Mutating an antibody Fv against a Photorhabdus HigA antidote protein

A phenylalanine on one of the target's helices is the landmark of this site, with methionines, leucines and a short polar loop around it. The target is a HigA-family addiction module antidote protein from Photorhabdus, possibly just one domain of it.

Target sequence: MRQAIVSHPGVMVSNMLEDLGVGVRQFAKNIGVTPATVSRFLSGKTALTPALAIQLSAALGSNPAFWMRLQTNYDLR

Starting Fv: VH: QVQLVQSGAEVKKPGASVKVSCKASGYTSTPLVLTWVRQAPGQGLEWMGWILFGYGITNYAQRLQGRVTMTTDTSTSTAYMELRSLRSDDTAVYYCARSTFFPKLRPKEEKAPWGQGTLVTVSS VL: DIQMTQSPSSLSASVGDRVTITCRASQSINNDLNWYQQKPGKAPKLLISAASRLASGVPSRFSGSGSGTDFTLTISSLQPDDFATYYCQQVNPNTSTFGQGTKLEIK

Predicted starting complex, target first:
Amino acid sequence: MRQAIVSHPGVMVSNMLEDLGVGVRQFAKNIGVTPATVSRFLSGKTALTPALAIQLSAALGSNPAFWMRLQTNYDLR
Amino acid sequence: QVQLVQSGAEVKKPGASVKVSCKASGYTSTPLVLTWVRQAPGQGLEWMGWILFGYGITNYAQRLQGRVTMTTDTSTSTAYMELRSLRSDDTAVYYCARSTFFPKLRPKEEKAPWGQGTLVTVSS
Amino acid sequence: DIQMTQSPSSLSASVGDRVTITCRASQSINNDLNWYQQKPGKAPKLLISAASRLASGVPSRFSGSGSGTDFTLTISSLQPDDFATYYCQQVNPNTSTFGQGTKLEIK
């Protein structure tokens, strides 16, 4: 039986975009960042920054503190 | 479609603990934020807290801090709510529900289901 | 905690009536408010999210409005299936609270 794995916040956002039917390019345009920035985040190569947390909150909901908690939880895994 | 099926009714004595399960069948959506809500007989709804399924992130109602623990088991698609040091005023129907925590997100094929409820009776 | 106050606590109305139920938050919650319908012996059913977004499968006679602290649920033409108890809920990743409920009874 596998134990629970603490996933990078990018995995959660990637699943949300899949459910919405929104591609990386479209999402990047919507939040005002480059597709490369979004792609690196979704693949887990870069951290969820405070700036990105603000953009994710505006685009997807919740608040920036929630998004930062996902990153903190991942960092402390 | 996601469905939430809860464990059966429980009768407990004051001071005991109860652990209610909530199995998500047909689970395909992420994120899955599960909220626990209770309703004492003849009373309104009381929010207990939420858990982000599979990520171990929780928030609990201040009144319940120290007495409640919410967990998930992704291998069985099941969430758990444990309430300890039970008192008679903990007698209620306990619900799990999929949260609308992300109001700007509309997942494909998403519904916002509630479990059927679990009656927990605390009596001496 | 944010307190949610519903009014009225109960009301009687007839089929075809326009019904409004209000909910007031003790501080601004922007549009982070849900409305639920609950019938005796059943789990609550989501009607409205984000103050005004109609949930999937909910009849268009239900509508929600408001932002900040004052919110309204409206049923434009009451149907027999609408007699129930209604709850508002402020939704916040940190904490959440429900209003006390409004029981809508047949006149």
């Amino acid at each position: 039986m596998r134990q629970a794995i603490v996933s990078h916040p990018g995995v959660m956002v990637s699943n949300m975009l899949e459910d919405l039917g929104v591609g990386v390019r479209q999402f990047a345009k919507n939040i005002g960042v480059t597709p490369a920035t979004v792609s690196r985040f979704l693949s887990g190569k870069t951290a969820l920054t405070p700036a990105l947390a603000i953009q994710l909150s505006a685009a997807l909901g919740s608040n920036p503190a929630f998004w930062m908690r996902l990153q903190t939880n991942y960092d402390l895994r | 479609q996601v469905q939430l099926v809860q464990s059966g009714a429980e009768v407990k004595k004051p001071g005991a603990s109860v652990k209610v399960s909530c199995k998500a069948s047909g689970y395909t959506s992420t994120p899955l934020v599960l909220t626990w809500v209770r309703q004492a007989p003849g009373q309104g709804l009381e929010w207990m807290g939420w858990i982000l399924f599979g990520y171990g992130i929780t928030n609990y109602a201040q009144r319940l801090q120290g007495r409640v623990t919410m967990t998930t088991d992704t291998s069985t698609s099941t969430a758990y709510m444990e309430l300890r040091s039970l008192r008679s005023d903990d007698t209620a129907v306990y619900y799990c529900a999929r949260s609308t925590f992300f109001p700007k997100l509309r997942p494909k094929e998403e519904k916002a289901p509630w479990g059927q409820g679990t009656l927990v009776t605390v009596s001496s | 905690d944010i307190q949610m106050t519903q009014s009225p606590s109960s009301l009687s109305a007839s089929v075809g009536d326009r019904v409004t139920i209000t909910c007031r938050a003790s501080q601004s919650i922007n549009n982070d408010l849900n409305w639920y319908q609950q019938k005796p012996g059943k789990a609550p059913k989501l009607l409205i999210s984000a103050a005004s977004r109609l949930a999937s499968g909910v009849p268009s006679r239900f509508s929600g409005s408001g932002s900040g602290t004052d919110f309204t649920l409206t049923i434009s033409s009451l149907q027999p299936d609408d007699f129930a108890t209604y709850y508002c809920q402020q939704v916040n990743p940190n904490t959440s609270t429900f209003g006390q409920g409004t029981k809508l009874e047949i006149k």

Every structure and outcome here comes from computer prediction, with no assay behind it. Binder residues are marked HC (heavy chain) or LC (light chain), and unmarked residues belong to the target. Numbering runs sequentially along each chain rather than following an antibody scheme.

In the starting model, that phenylalanine, F66, meets HC W50, L52, F101 and F102. HC P31 and L105 lie against the M16 side of the site, HC I57 rests on R69, L70 and N73, and LC P93 sits against the loop residues S62 and N63. Each variant is built on the running best and compared with it.

Variant 1. The model estimates that HC W50E/F101V diminishes binding. Both original residues, in CDR-H2 and CDR-H3 respectively, lie against target F66, and the variant has no reliable pose. Trading two aromatic rings for a carboxylate and a small branched group plausibly leaves F66 poorly covered, though the two effects cannot be separated.

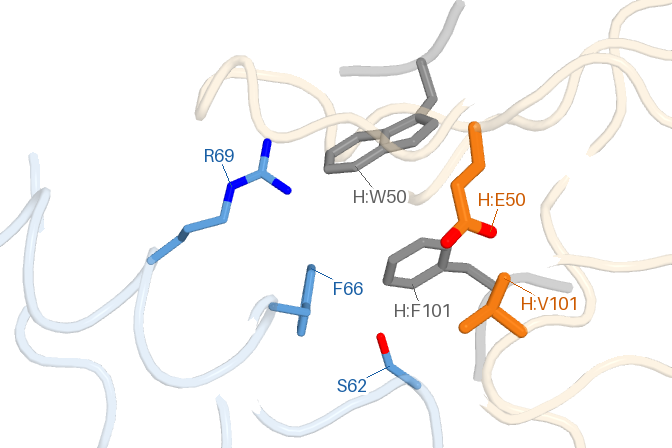
HC W50E/F101V near target S62, F66 and R69, with old side chains in gray, new ones in orange and target residues in blue. Only one of the repeated predictions is pictured each time, with dashes for its possible hydrogen bonds; only those that persist from model to model count as bonds in the text.

Variant 2. The LC N92D change is predicted to hurt binding. This CDR-L3 asparagine only grazes target N63, and with aspartate the model cannot settle on a complex. The swap keeps the shape and adds a negative charge, but so faint a contact does not explain the result.

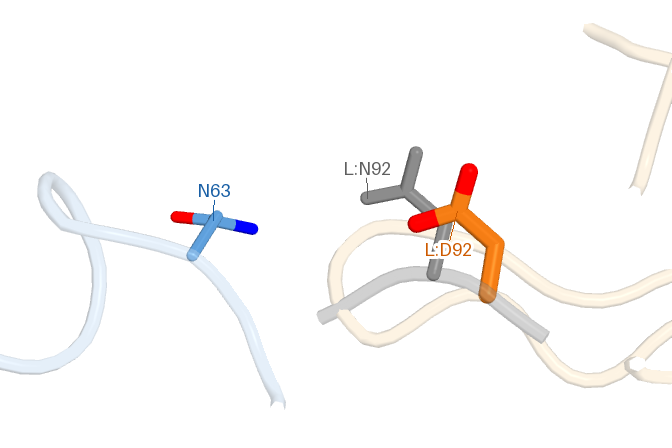
LC N92D beside target N63.

Variant 3. For HC Y55T, the model expects binding to fall. The CDR-H2 tyrosine brushes target S7, M12 and N73, and no dependable pose emerges with threonine. The tyrosine may contribute more than its light contacts suggest, with a reach that threonine lacks.

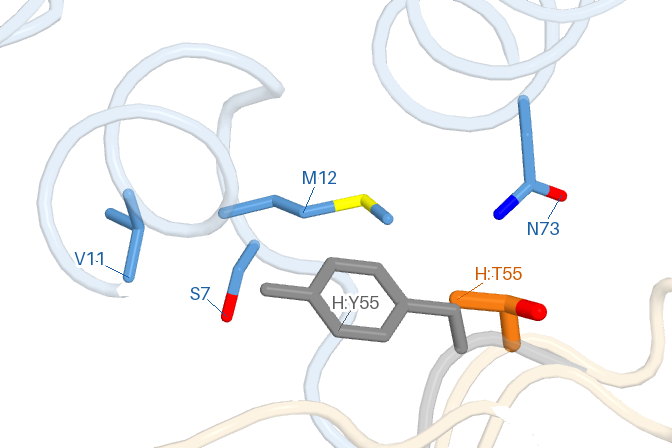
HC Y55T with target S7, V11, M12 and N73.

Variant 4. Should HC G54Y be made, recognition of the target is expected to deteriorate. The glycine, also in CDR-H2, just reaches target I5, while the tyrosine version cannot be placed with confidence. Glycine permits backbone angles that other residues find costly, so the loop may need that freedom or simply lack room for a large side chain.

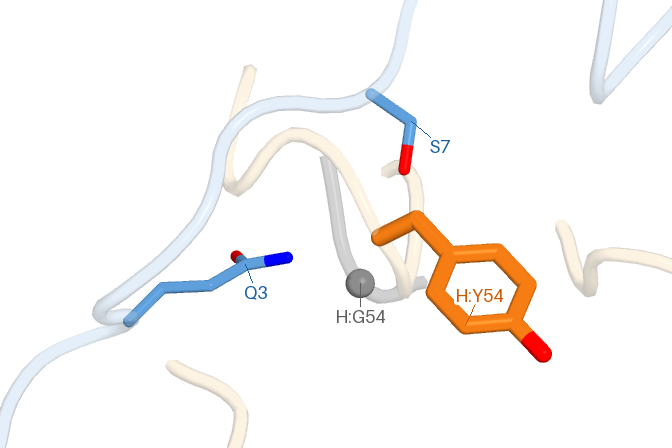
HC G54Y with target Q3 and S7.

Variant 5. Computationally, the binder carrying LC P93N binds unfavorably compared with the running best. The proline rests against target S62 and N63, and its replacement leaves the pose uncertain. Asparagine could in principle hydrogen bond to these polar residues, but proline's compact ring and restrained backbone probably suit this part of CDR-L3 better.

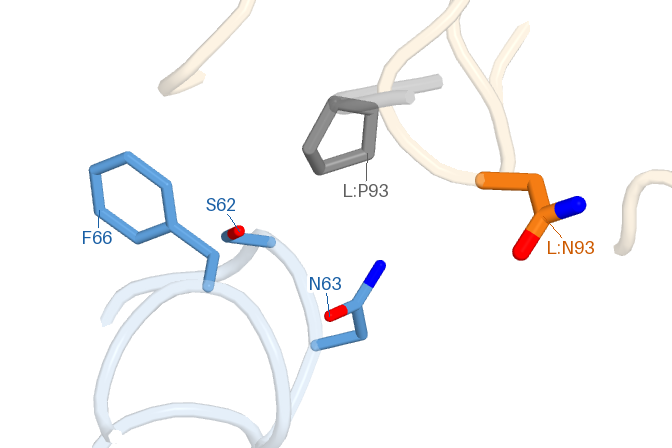
LC P93N laid onto the earlier design's pose, with target S62, N63 and F66.

Variant 6. The binder is altered by HC G54R/Y55F/N59S, and its predicted grip is loosened. All three CDR-H2 positions start with marginal contacts: HC G54 with target I5, HC Y55 with S7, M12 and N73, and HC N59 with R69. No convincing complex results. Losing the glycine could be enough, as in variant 4, so this says little about the tyrosine's hydroxyl.

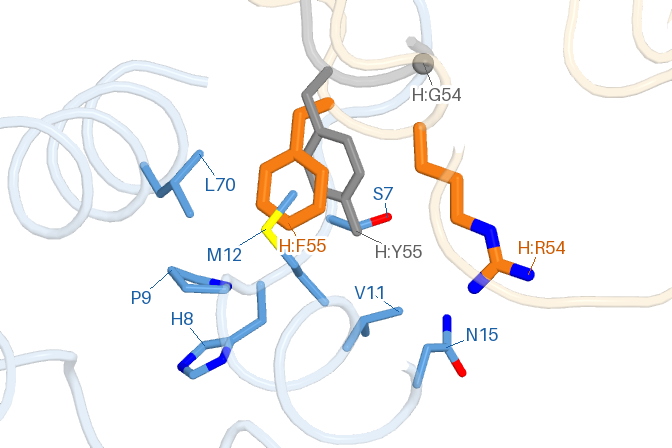
HC G54R and Y55F with target residues including S7, V11, M12 and L70.

Variant 7. By the model's estimate, HC Y55K/N59Q weakens binding. The light touches of HC Y55 on target S7, M12 and N73, and of HC N59 on R69, give way to an unresolved pose. A flexible, charged lysine may be a poor substitute for a flat ring beside methionine, although the glutamine could contribute too.

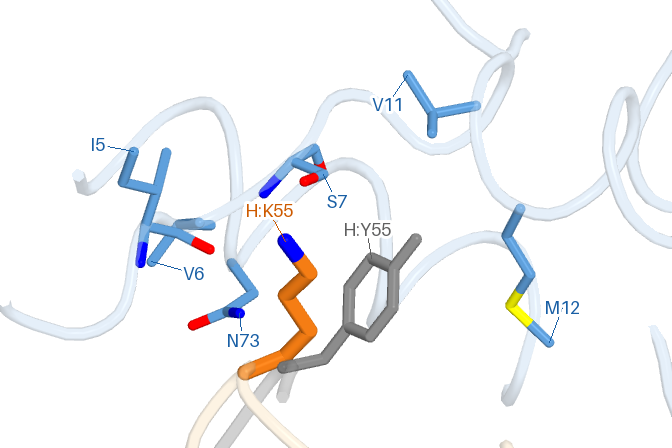
HC Y55K laid onto the earlier design's pose, with target residues including S7, M12 and N73.

Variant 8. The combination of HC P31A/R106Y and LC N92D is predicted to be neutral for binding. In CDR-H1, the smaller alanine keeps the proline's contact with target M16 but loses M12. HC position 106 has no persistent contact either way, and LC D92 grazes N63 as the asparagine does. The aspartate that is unfavorable alone is thus tolerated in this company, for reasons the contacts do not reveal. The starting design remains the running best.

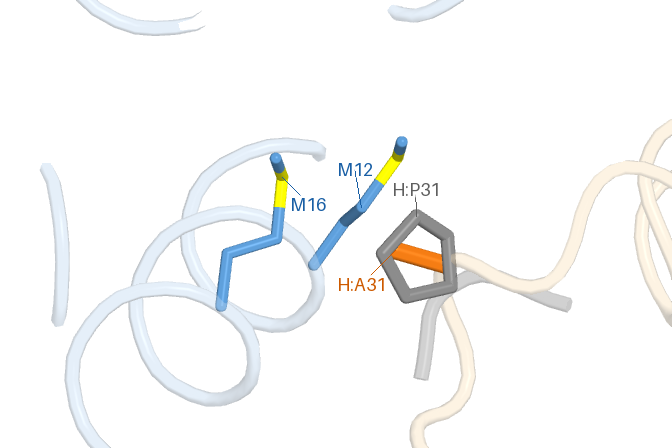
HC P31A against target M12 and M16.

Variant 9. For LC A55Q/N92D/N94D, the model expects binding to rise. In CDR-L3, LC N94 merely brushes target N63, whereas LC D94 hydrogen bonds to it, a natural pairing of a carboxylate acceptor with an amide donor. LC D92 still only grazes N63, and LC position 55 in CDR-L2 has no steady contact before or after. The new bond is the likeliest explanation, but it is not tested alone. All three mutations enter the running best.

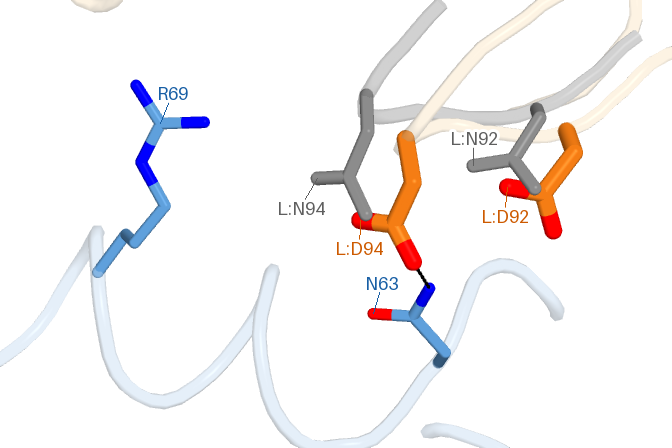
LC N92D/N94D with target N63 and R69.

Variant 10. With HC L52R/F102S in place, recognition is predicted to deteriorate sharply. In the running best, HC L52 lies on target M12, and HC F102 nestles among M12, M16, S62, F66 and W67. The variant has no trustworthy pose. A charged arginine and a tiny polar serine both look ill suited to this greasy surface, and either could be responsible.

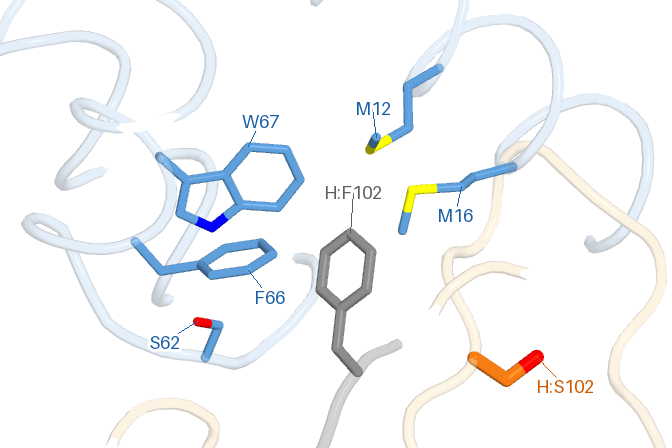
HC F102S laid onto the earlier design's pose, with target M12, M16, S62, F66 and W67.

Variant 11. In the calculations, the binder carrying HC L52S/I57A compares very unfavorably with the running best. The leucine covers target M12 and the isoleucine spans R69, L70 and N73; without them the model finds no secure placement. Shortening both probably strips away much of the nonpolar surface that CDR-H2 presents to the helices.

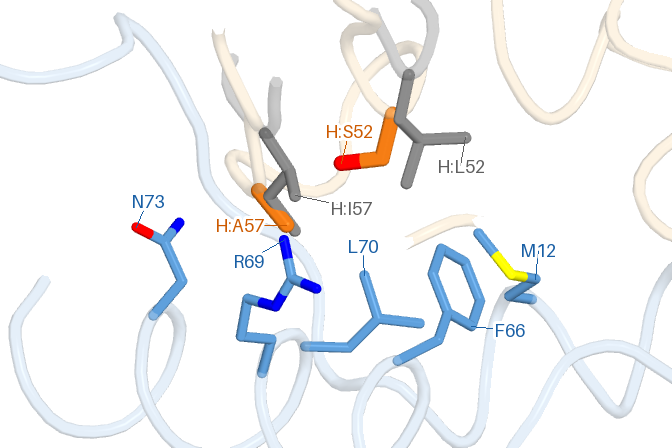
HC L52S/I57A with target M12, F66, R69, L70 and N73.

Variant 12. The binder receives HC T30K/T58Y/F102M, and its modelled grip is greatly loosened. Beforehand, HC T30 skims target D19, HC T58 hydrogen bonds to R69 through its backbone, and HC F102 occupies the patch around M16, F66 and W67. Afterwards the pose is too uncertain to show whether lysine pairs with D19. Methionine is hydrophobic but lacks a rigid aromatic face, which makes it a suspect, though only one of three.

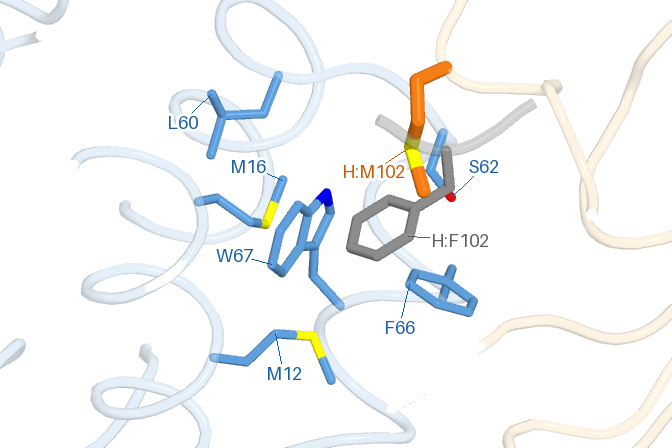
HC F102M laid onto the earlier design's pose, with target residues including M16, F66 and W67.

Variant 13. The model estimates that LC V91D boosts binding. Neither valine nor aspartate at this CDR-L3 position makes lasting contact with the target. Elsewhere, HC Y55 stops resting on target S7 and HC F101 on F66, and those losses do not account for a gain. An indirect effect on how the binding loops sit is possible. The mutation joins the running best.

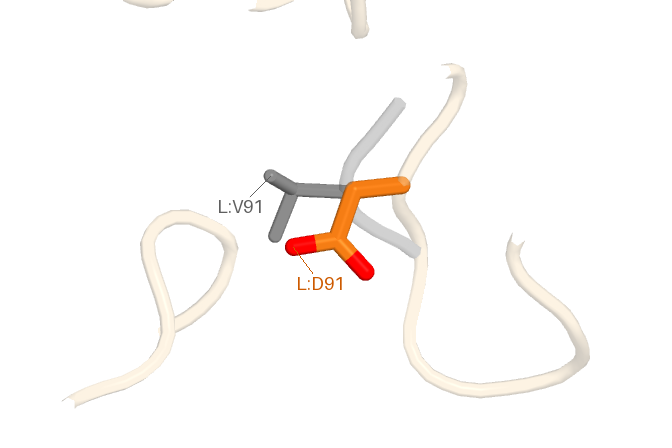
LC V91D, with no target residue close enough to be drawn.

Variant 14. Changing HC E109N and LC D32N together is predicted to help binding. These positions, in CDR-H3 and CDR-L1, have no steady target contact in either form. Each mutation replaces a negative charge with a neutral amide, which might alter loop conformation or local electrostatics, but the contacts offer no explanation. Both are carried forward.

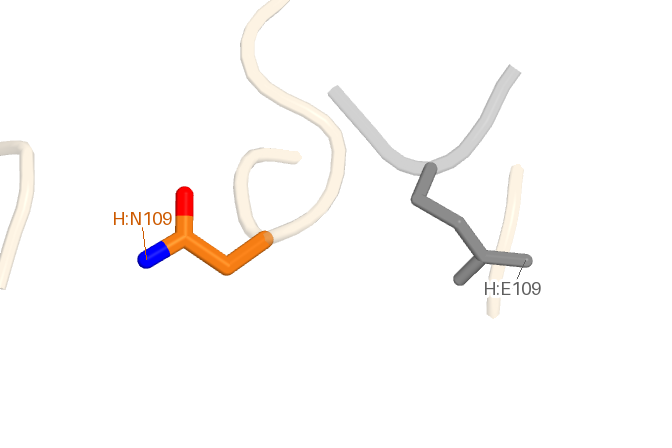
HC E109N, shown with the old binder laid onto the new pose and no target residue near enough to draw.

Variant 15. For HC P31V/P103I/N109T, the model expects binding to drop. Valine retains the proline's contacts with target M12 and M16, while HC positions 103 and 109 still form no regular contact. HC L105 even gains packing against target L60. Removing two prolines may make CDR-H1 and CDR-H3 floppier, but that is conjecture, and the added contact evidently does not compensate.

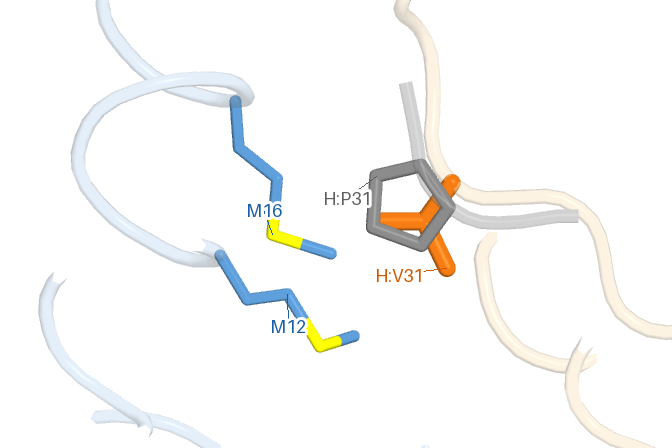
HC P31V against target M12 and M16.

Variant 16. Should LC D91V be made, predicted recognition deteriorates greatly. This undoes variant 13, and again the position itself has no stable target contact. HC F101 returns to target F66 but loses its backbone-to-backbone hydrogen bond with S62. HC Y55 comes off M12, LC P93 comes off F66, and HC K104 gains a hydrogen bond to the backbone of A58. Such scattered changes suggest that the aspartate helps set how the whole Fv meets the site.

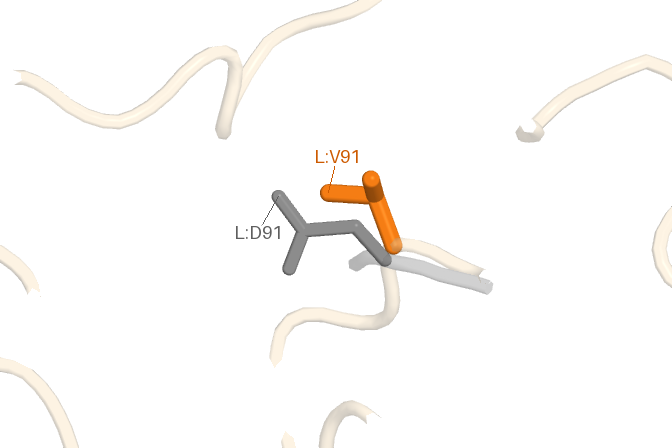
LC D91V, shown with the old binder laid onto the new pose and no target residue in drawing range.

Variant 17. Computationally, the binder carrying HC F102N binds far less favorably than the running best. The phenylalanine fits against target M16, G61, S62, F66 and W67, and asparagine yields no credible complex. This single mutation isolates the position. A small polar amide presumably cannot replace a ring seated among methionine and aromatic side chains, which agrees with the earlier variants that remove it.

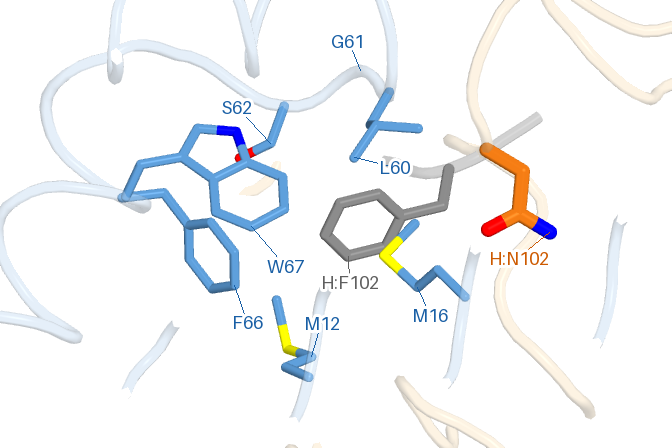
HC F102N with target residues including M16, G61, S62, F66 and W67.

Variant 18. The binder takes on HC F101T/F102M and LC P93G, and its predicted grip is much loosened. In the running best, HC F101 lies against target S62 and shares a backbone hydrogen bond with it, HC F102 fills the neighboring hydrophobic patch, and LC P93 touches S62, N63 and F66. The variant's placement is unreliable. Losing two aromatic rings and a proline likely costs both packing and rigidity, in shares that cannot be assigned.

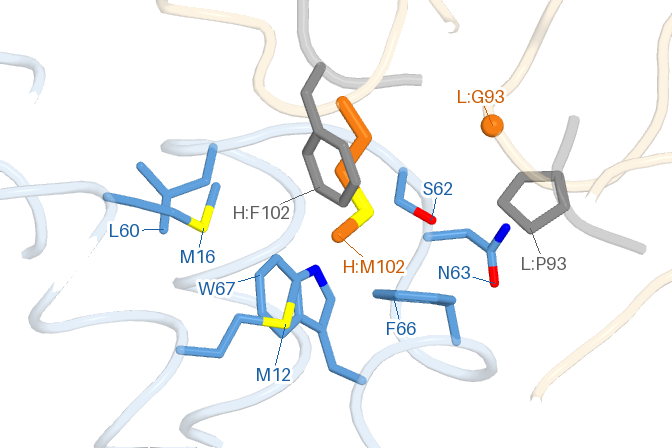
HC F102M and LC P93G with target residues including M16, S62, N63, F66 and W67.

The best design overall is variant 14, which carries HC E109N and LC D32N/A55Q/V91D/N92D/N94D. It is predicted to bind far better than the start, with a confidently modelled interface.

Final Fv: VH: QVQLVQSGAEVKKPGASVKVSCKASGYTSTPLVLTWVRQAPGQGLEWMGWILFGYGITNYAQRLQGRVTMTTDTSTSTAYMELRSLRSDDTAVYYCARSTFFPKLRPKNEKAPWGQGTLVTVSS VL: DIQMTQSPSSLSASVGDRVTITCRASQSINNNLNWYQQKPGKAPKLLISAASRLQSGVPSRFSGSGSGTDFTLTISSLQPDDFATYYCQQDDPDTSTFGQGTKLEIK

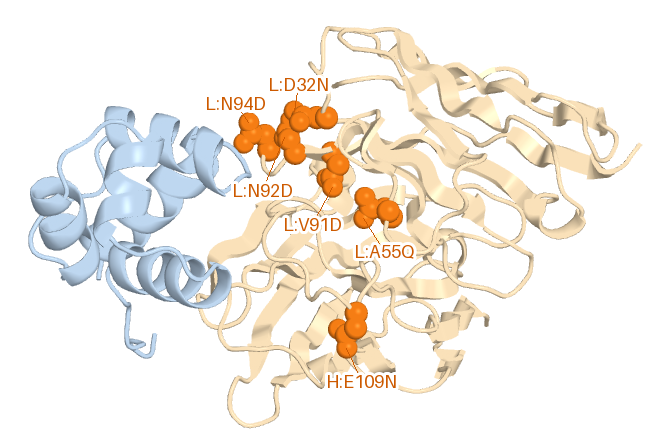
The whole final complex, with the target in pale blue, the binder in pale orange and side chains that differ from the start as orange spheres.

So what does this target want? The predictions favor nonpolar cover over M12, M16, F66, W67 and L70. The clearest requirement is phenylalanine at HC 102, seated against M16, F66 and W67. Around it, the final model has HC V33, W50 and L52 on F66, HC P31 and L105 on M16, and HC Y55 and I57 on L70. Large aromatic or aliphatic side chains look preferable at HC 50, 52, 55, 57 and 101, though most of that evidence comes from combined mutations.

At the rim, the predictions favor hydrogen bonding partners. LC D94 pairs with target N63 and HC T30 with D19, the backbones of HC T58 and F101 bond to R69 and S62, and HC K104 reaches the backbone of A59. They also favor glycine at HC 54, proline at LC 93 and aspartate at LC 91, even though that aspartate makes no steady target contact.

The changes to avoid, by these predictions, are small or polar replacements over the hydrophobic patch, bulk at HC 54, loss of the LC 93 proline and a return to valine at LC 91.